Editing a minibinder against a bacterial TNase-like protein

A valine sits on a helix of our target, a bacterial TNase-like domain-containing protein, offering a small greasy patch near glutamines and charged side chains. Facing it is a helical minibinder of 78 residues.

Target sequence: MRTVFTLMAAALTATGCTVAGRSAGGGPDSVGDPRPAVVQYVVDGDTIDVDVDGQEQRVRLLGIDTPEIATVDRPGEPCGDEARQLMQELIVAGDVTLRSDDAQPAEDKYGRTLAYVEADGKDLGAELLAAGLAEVYQAAPDIARFAEYEQIRENAPQPECAR

Starting binder: MSKEEAKKQKELDEKLFPILRKDIRELVKLVKEGKENSEEFKEILEKLVKMAEENPDIQAAKDFKQLKEFLERLIAAQ

A model of the two together, with the target as the first chain:
């Protein structure tokens, strides 16, 4: 019965099991939980206006860049209208959710919400890339889905609008 | 187009686009259920066709025409 006092020594406070946090590198741990959103308007292929819990937000999709649509002041780029149309089709397929990525700020300098957009079990940025209607946004290589997006883009066909 | 007309069209688009999205989602659901010949489907589609005919120059009407083509592809697929 001389070993009873050593059982209490197992309560070491060495809780230095630091989970390797991905504070600035792509990985599933930096992607937030899904938040329901109601799409109000599709601005272009990488920008939508939504309502989240009664608050209107302009969302800029993380990790992709779609061609510009025409404006009053300048012509659009090839595939700009096609990218916008595919986004329109994707958002009507199911309930839309947003996910943040902690590797990026919640908003950009223009006040747009930076998020992944998902519907019907699909990542909509990935769908645009797979269609050849988006490029990978190279200035944010730290997002969780960057490597996945590059692989999708690399294997994507050239769409007819780009020929 | 005048500034007043452009503002009126933008305000109309902002009002009508949420309705378009909701109605197209319902039409998609009805197609997936095999109800594209139902009275409910016909009534919703006729509402959207009328909206687009009455307002041909707003973005919501242009978007409806493209989404109608998408809906036709869904019907043809199943």
């Amino acid at each position: 019965m001389r070993t009873v006092f050593t059982l209490m020594a197992a309560a070491l406070t060495a809780t230095g099991c630091t989970v390797a946090g991905r504070s600035a590198g792509g990985g599933p741990d930096s992607v937030g939980d899904p938040r329901p959103a109601v799409v109000q308007y599709v601005v272009d292929g990488d920008t939508i206006d939504v309502d989240v819990d009664g608050q209107e937000q302009r969302v800029r999709l993380l990790g992709i860049d779609t061609p510009e649509i025409a404006t009053v002041d300048r012509p659009g780029e090839p595939c700009g209208d096609e990218a916008r149309q595919l986004m329109q089709e994707l958002i009507v397929a199911g309930d839309v959710t947003l996910r943040s990525d902690d590797a990026q700020p919640a908003e950009d300098k223009y006040g747009r919400t930076l998020a992944y957009v998902e519907a019907d079990g699909k990542d909509l940025g990935a769908e645009l890339l797979a269609a050849g209607l988006a490029e990978v946004y190279q200035a944010a290589p730290d997002i969780a889905r960057f490597a996945e997006y590059e692989q999708i883009r690399e294997n994507a066909p050239q769409p007819e609008c780009a020929r | 187009m005048s500034k007043e007309e452009a503002k009126k069209q933008k305000e109309l688009d902002e009002k009508l686009f949420p309705i378009l999205r909701k109605d197209i989602r319902e039409l998609v659901k009805l197609v997936k259920e095999g109800k594209e010949n139902s009275e409910e489907f016909k009534e919703i589609l006729e509402k959207l066709v009328k909206m687009a005919e009455e307002n041909p120059d707003i973005q919501a009407a242009k978007d409806f025409k493209q989404l109608k083509e998408f809906l036709e592809r869904l019907i043809a697929a199943q």

That valine is V92. At the start, it touches I24 and R25 from the binder's first helix and F70 from its third. Every structure and every gain or loss in binding below is computed, and none has been checked by measurement. Each variant is built from, and compared with, the best design so far, called the incumbent.

1. Q: If we introduce I24K, should we expect the binder to improve? A: No, expect a steep decline. I24, on the first helix, rests against the target's V92, and with lysine there the binder has no reliable placement. The likely problem is a charge pushed into a hydrophobic contact, where it would have to shed its water.

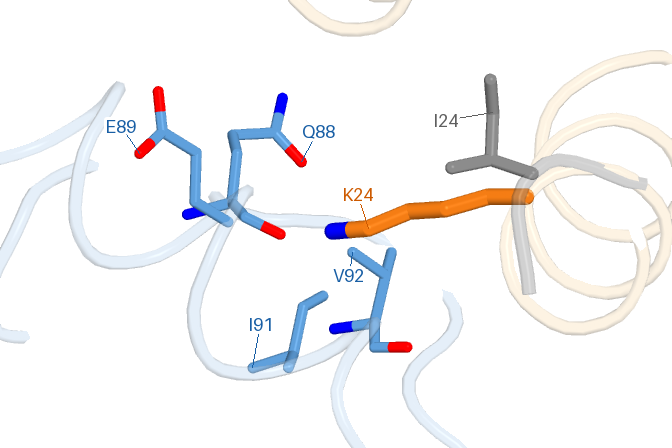
I24K laid onto the incumbent's pose, with the old side chain gray, the new one orange, and target residues Q88, E89, I91 and V92 blue. Only one of the repeated predictions is pictured each time, with dashes for its possible hydrogen bonds; only those that persist from model to model count as bonds in the text.

2. Q: Verdict on R25K? A: Predicted to be beneficial, and this variant becomes the incumbent. Lysine keeps arginine's contact with the target's V92 and its salt bridge to D95, while giving up G94. Nearby, the binder's R21 gains a hydrogen bond to target Q88, and the binder's D63 settles against that same glutamine. The slimmer side chain may let its neighbors seat better.

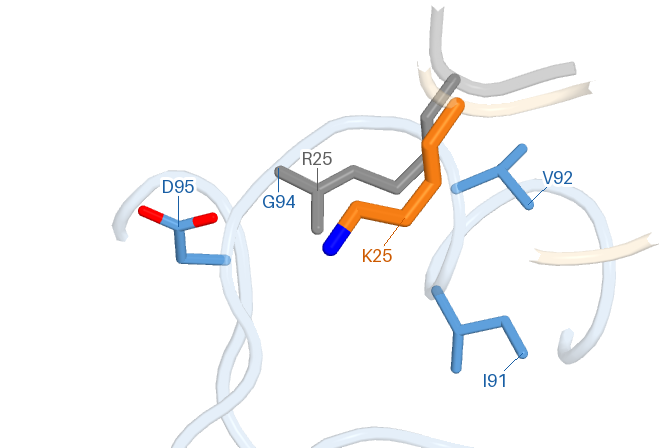
R25K beside target residues I91, V92, G94 and D95.

3. Q: In the computational model, does I24F tighten or loosen the complex? A: It loosens it, so I24 stays. Isoleucine sits firmly against the target's V92, whereas phenylalanine only grazes it. Both are hydrophobic, which suggests that shape matters here as well as greasiness.

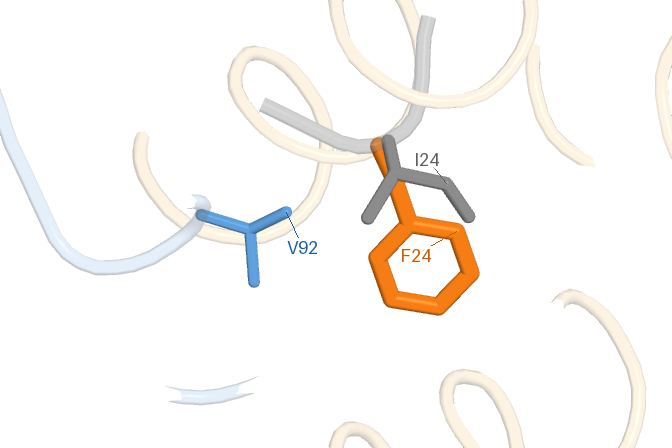
I24F beside target residue V92.

4. Q: Would you expect K25R with Q59S to help the binder engage the target? A: No, the pair should hinder engagement badly, and it is dropped. In the incumbent, K25 meets the target's V92 and D95, while Q59, on the third helix, brushes the target's Y41 and R84. The variant has no dependable bound arrangement. Since the starting design docks with arginine at 25, suspicion falls mainly on Q59S.

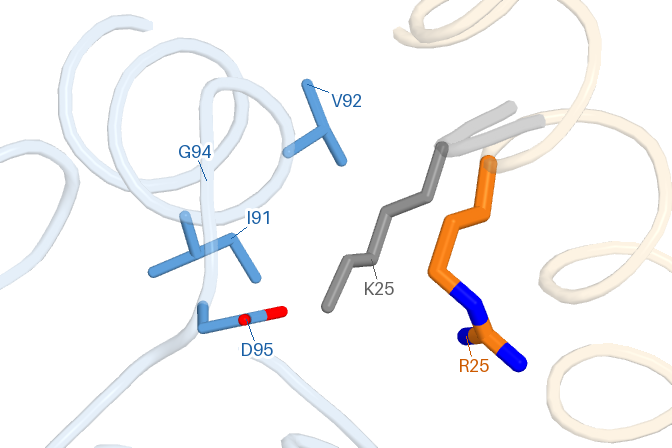
K25R laid onto the incumbent's pose, near target residues I91, V92, G94 and D95.

5. Q: Does K25E sacrifice binding strength? A: Yes, a great deal of predicted strength is lost, so K25 stays. The salt bridge to the target's D95 disappears, and glutamate only skims I91 and V92. The binder shifts, and its R21 and D63 lose contacts with target Q88. Repulsion between the new glutamate and D95 is a plausible cause.

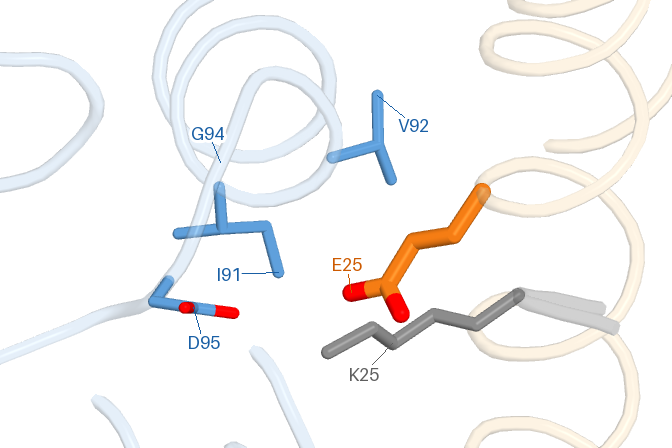
K25E with target residues I91, V92, G94 and D95.

6. Q: If we introduce Q59M, should we expect an improvement? A: No, expect a large decline, and the incumbent stands. Methionine is close to glutamine in size but lacks its polar amide, and the binder can no longer be placed with confidence. Q59's faint contacts with the target's Y41 and R84 do not explain so large an effect.

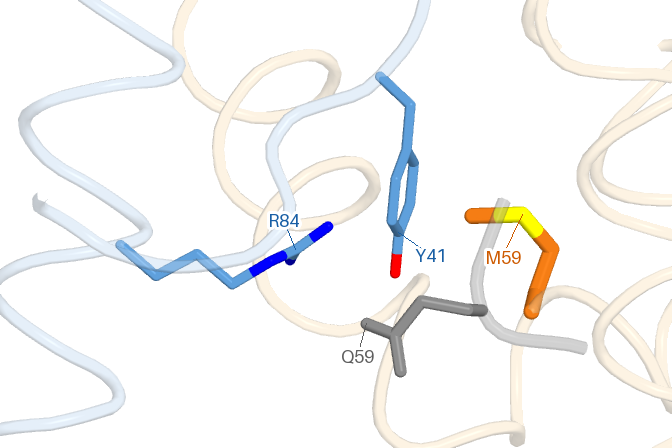
Q59M laid onto the incumbent's pose, near target residues Y41 and R84.

7. Q: Verdict on Q59F? A: Strongly detrimental in the prediction, so Q59 stays. An aromatic ring replaces the glutamine that lightly touches the target's Y41 and R84, and again no trustworthy complex emerges. Variants with serine, methionine and phenylalanine all fare badly, so glutamine may supply a combination of length and polarity that they lack.

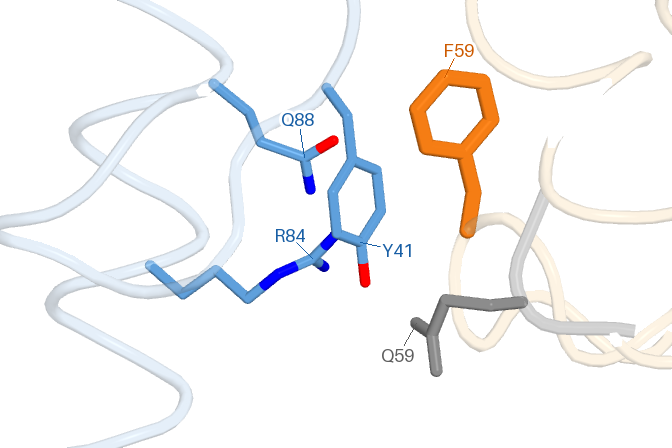
Q59F laid onto the incumbent's pose, near target residues Y41, R84 and Q88.

8. Q: In the model, does L67I tighten or loosen the complex? A: It loosens it, and L67 is kept. On the third helix, both leucine and isoleucine lie against the target's Q88, so the contacts offer little explanation. Isoleucine branches closer to the backbone, which may suit the helix or the local fit less well.

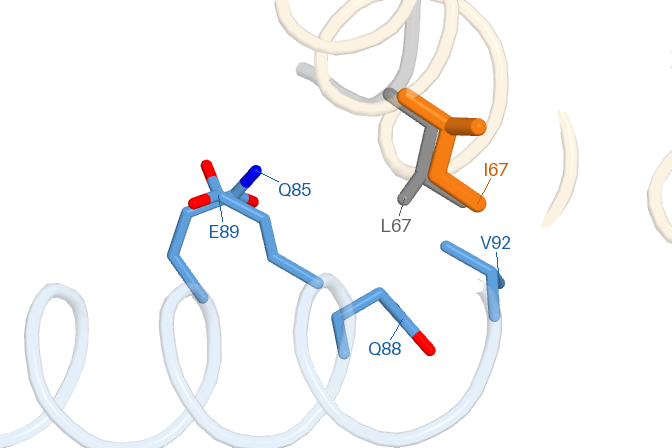
L67I among target residues Q85, Q88, E89 and V92.

9. Q: Would you expect K25W to help engagement? A: No, it should hinder it severely, and lysine remains. Tryptophan leans on the target's G94 but gives up lysine's hold on V92 and D95. The binder moves, and its R21 loses the hydrogen bond to target Q88. This spot seems to prefer a slender, positive side chain to a bulky ring.

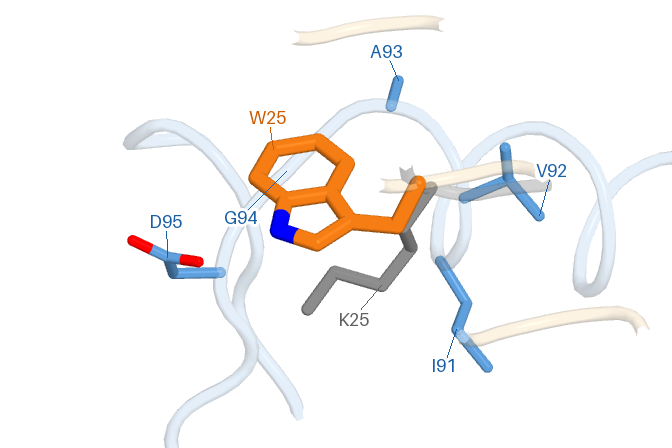
K25W with target residues I91, V92, A93, G94 and D95.

10. Q: Do E14R and Q66K together sacrifice binding strength? A: No, predicted strength improves, and both edits enter the incumbent. On the first helix, E14 has no stable partner, whereas R14 lies against the target's Y41 and forms a salt bridge with D49, despite the like charge of R58 nearby. On the third helix, K66 rests on the target's Q85, which Q66 only brushes. The binder's F17 also picks up target V42. Either edit could be responsible, as neither is tried alone.

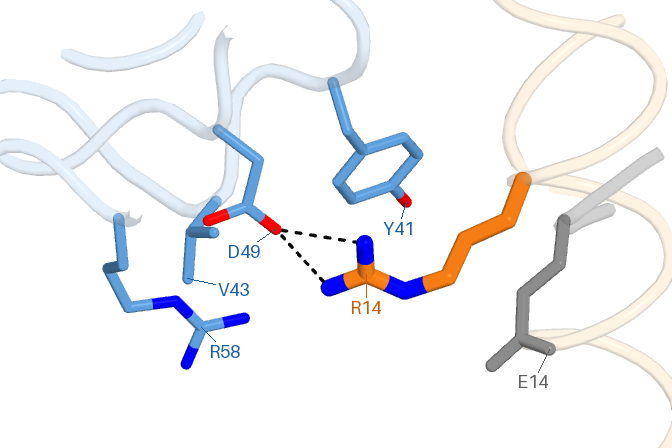
E14R beside target residues Y41, V43, D49 and R58.

11. Q: If we introduce F70G, should we expect the binder to improve? A: No, expect a sharp decline, so F70 stays. Its ring lies against the target's E89, while glycine makes no lasting contact. The binder's R73 also loses its salt bridge to E89, and its K32 lets go of target A93 and D120. Glycine probably both leaves a gap and makes the third helix less stable.

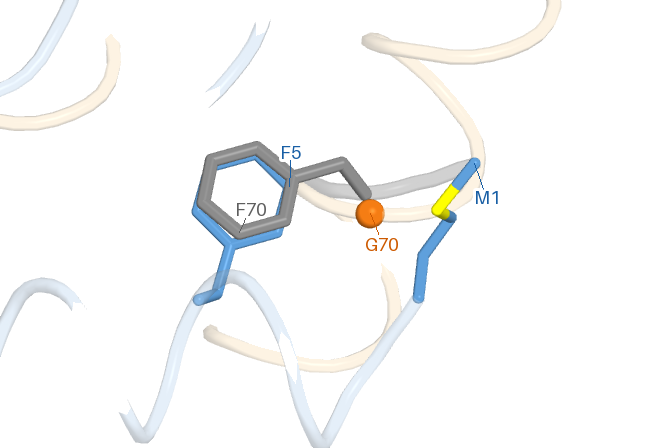
F70G, with the old binder laid onto the new pose and target residues M1 and F5 drawn.

12. Q: Verdict on F17R? A: Predicted to be about neutral, so the incumbent keeps F17. This first-helix ring spreads across the target's Q40, Y41, V42 and Q88, while arginine retains only Y41. The binder's R14 also loses Y41 and D49, though it escapes the like charge of target R58. The contacts do not make clear why these losses cost so little.

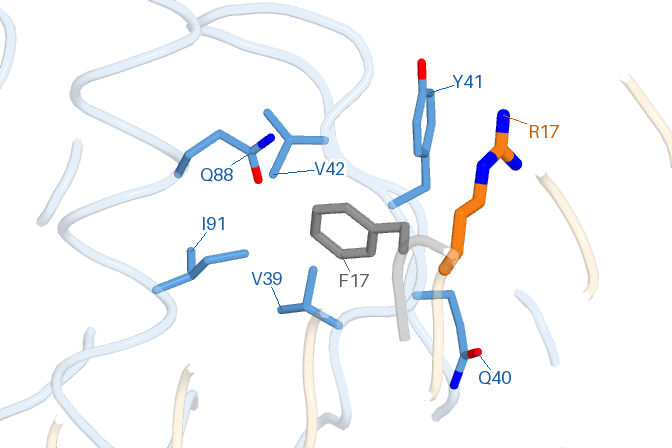
F17R among target residues V39, Q40, Y41, V42, Q88 and I91.

13. Q: In the model, does R21I tighten or loosen the complex? A: It tightens it, giving a new incumbent. Arginine, on the first helix, touches the target's V39 and I91, whereas isoleucine joins the hydrophobic group around V92. The binder's K25 exchanges its salt bridge to target D95 for hydrogen bonds to the backbone of I91 and G94. Better cover for V92 and the reseated lysine may both contribute.

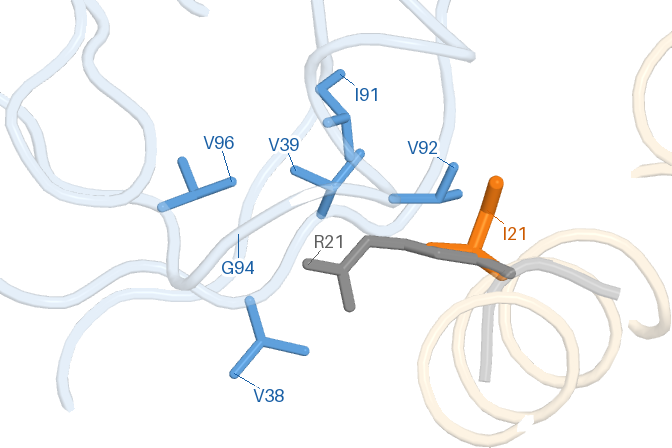
R21I among target residues V38, V39, I91, V92, G94 and V96.

14. Q: Would you expect R14W with F17L to help engagement? A: No, modelled engagement seems largely unaffected, and neither edit is kept. Tryptophan finds no steady partner in place of the target's Y41 and D49, and leucine keeps only Y41 from the patch that F17 covers. The binder's D13 loses a hydrogen bond to Y41, while its I21 moves from target V92 to V39, Q40 and Y41. That rearrangement may offset the losses.

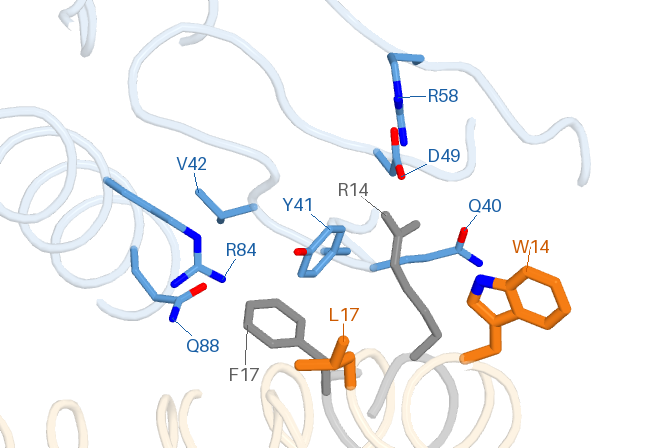
F17L and R14W with target residues Q40, Y41, V42, D49, R58, R84 and Q88.

15. Q: Do D13A and R14V together sacrifice binding strength? A: Yes, predicted strength falls, and the incumbent stands. Alanine cannot make D13's hydrogen bond to the target's Y41, and valine touches Y41 but cannot pair with D49. The binder's D63 also loses its hydrogen bond to target Q88. Variant 14 tolerates losing the same bonds to Y41 and D49, so those alone are an incomplete explanation, and neither edit can be singled out.

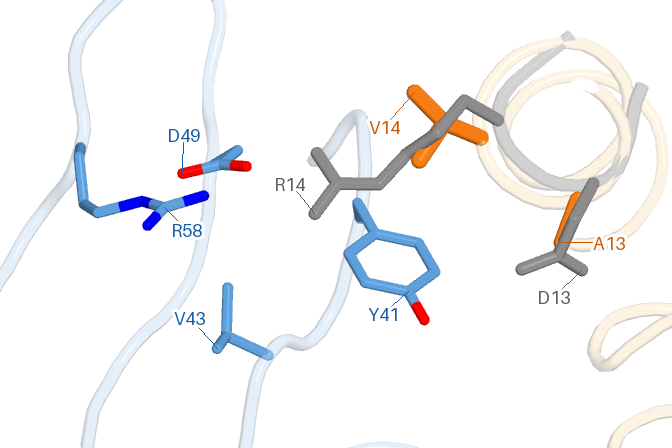
R14V and D13A with target residues Y41, V43, D49 and R58.

16. Q: If we introduce D63E, should we expect an improvement? A: No, expect a decline, so D63 stays. From the third helix, aspartate forms both a salt bridge with the target's R84 and a hydrogen bond with Q88. Glutamate keeps Q88 but loses R84, and the binder's D13 and F17 shed contacts along the target's Y41 strand. The charge is unchanged, so the extra length probably spoils the geometry.

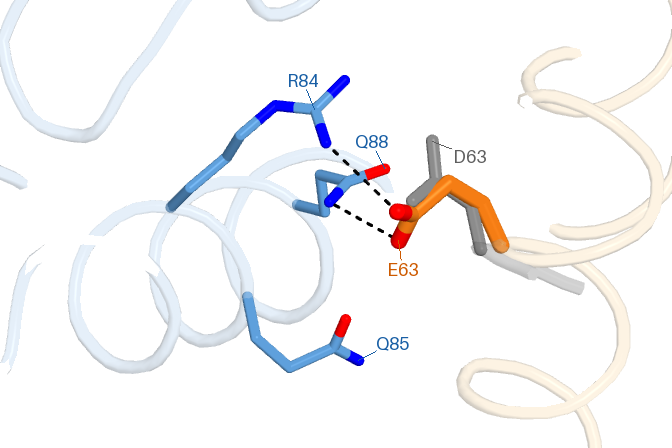
D63E beside target residues R84, Q85 and Q88.

The best design overall is variant 13, which carries E14R, R21I, R25K and Q66K. It is predicted to be far better than the start, and its interface is modelled with confidence.

Final binder: MSKEEAKKQKELDRKLFPILIKDIKELVKLVKEGKENSEEFKEILEKLVKMAEENPDIQAAKDFKKLKEFLERLIAAQ

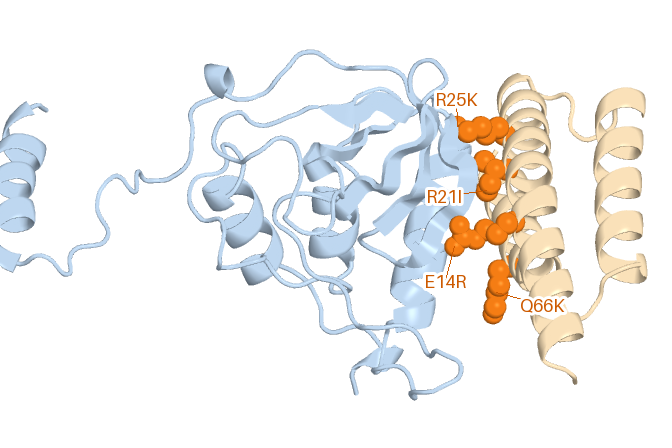
The whole final complex, with the target pale blue, the binder pale orange and the side chains that differ from the start as orange spheres.

So what does this target want? The predictions favor a hydrophobic cluster around its V92, made of the binder's compact I21, I24 and V28 and the ring of F70. Beside that cluster, lysine is the best residue tried at binder position 25, where it can reach the target's D95 or the backbone of I91 and G94.

Along the binder's third helix, they favor glutamine at 59, a short acid at 63 for the target's R84 and Q88, and leucine at 67 against Q88 and E89. The binder's K66 and R73 complete this face by meeting target Q85 and E89. Around the target's Y41 there is more latitude: the binder's D13, R14 and F17 serve well, though some substitutions at 14 and 17 are about neutral.

The predictions argue against lysine or phenylalanine at 24, an acid or a bulky ring at 25, glycine at 70, and trimming 13 and 14 together. They also call for care with edits that look harmless, such as L67I, D63E or replacing the lightly touching Q59.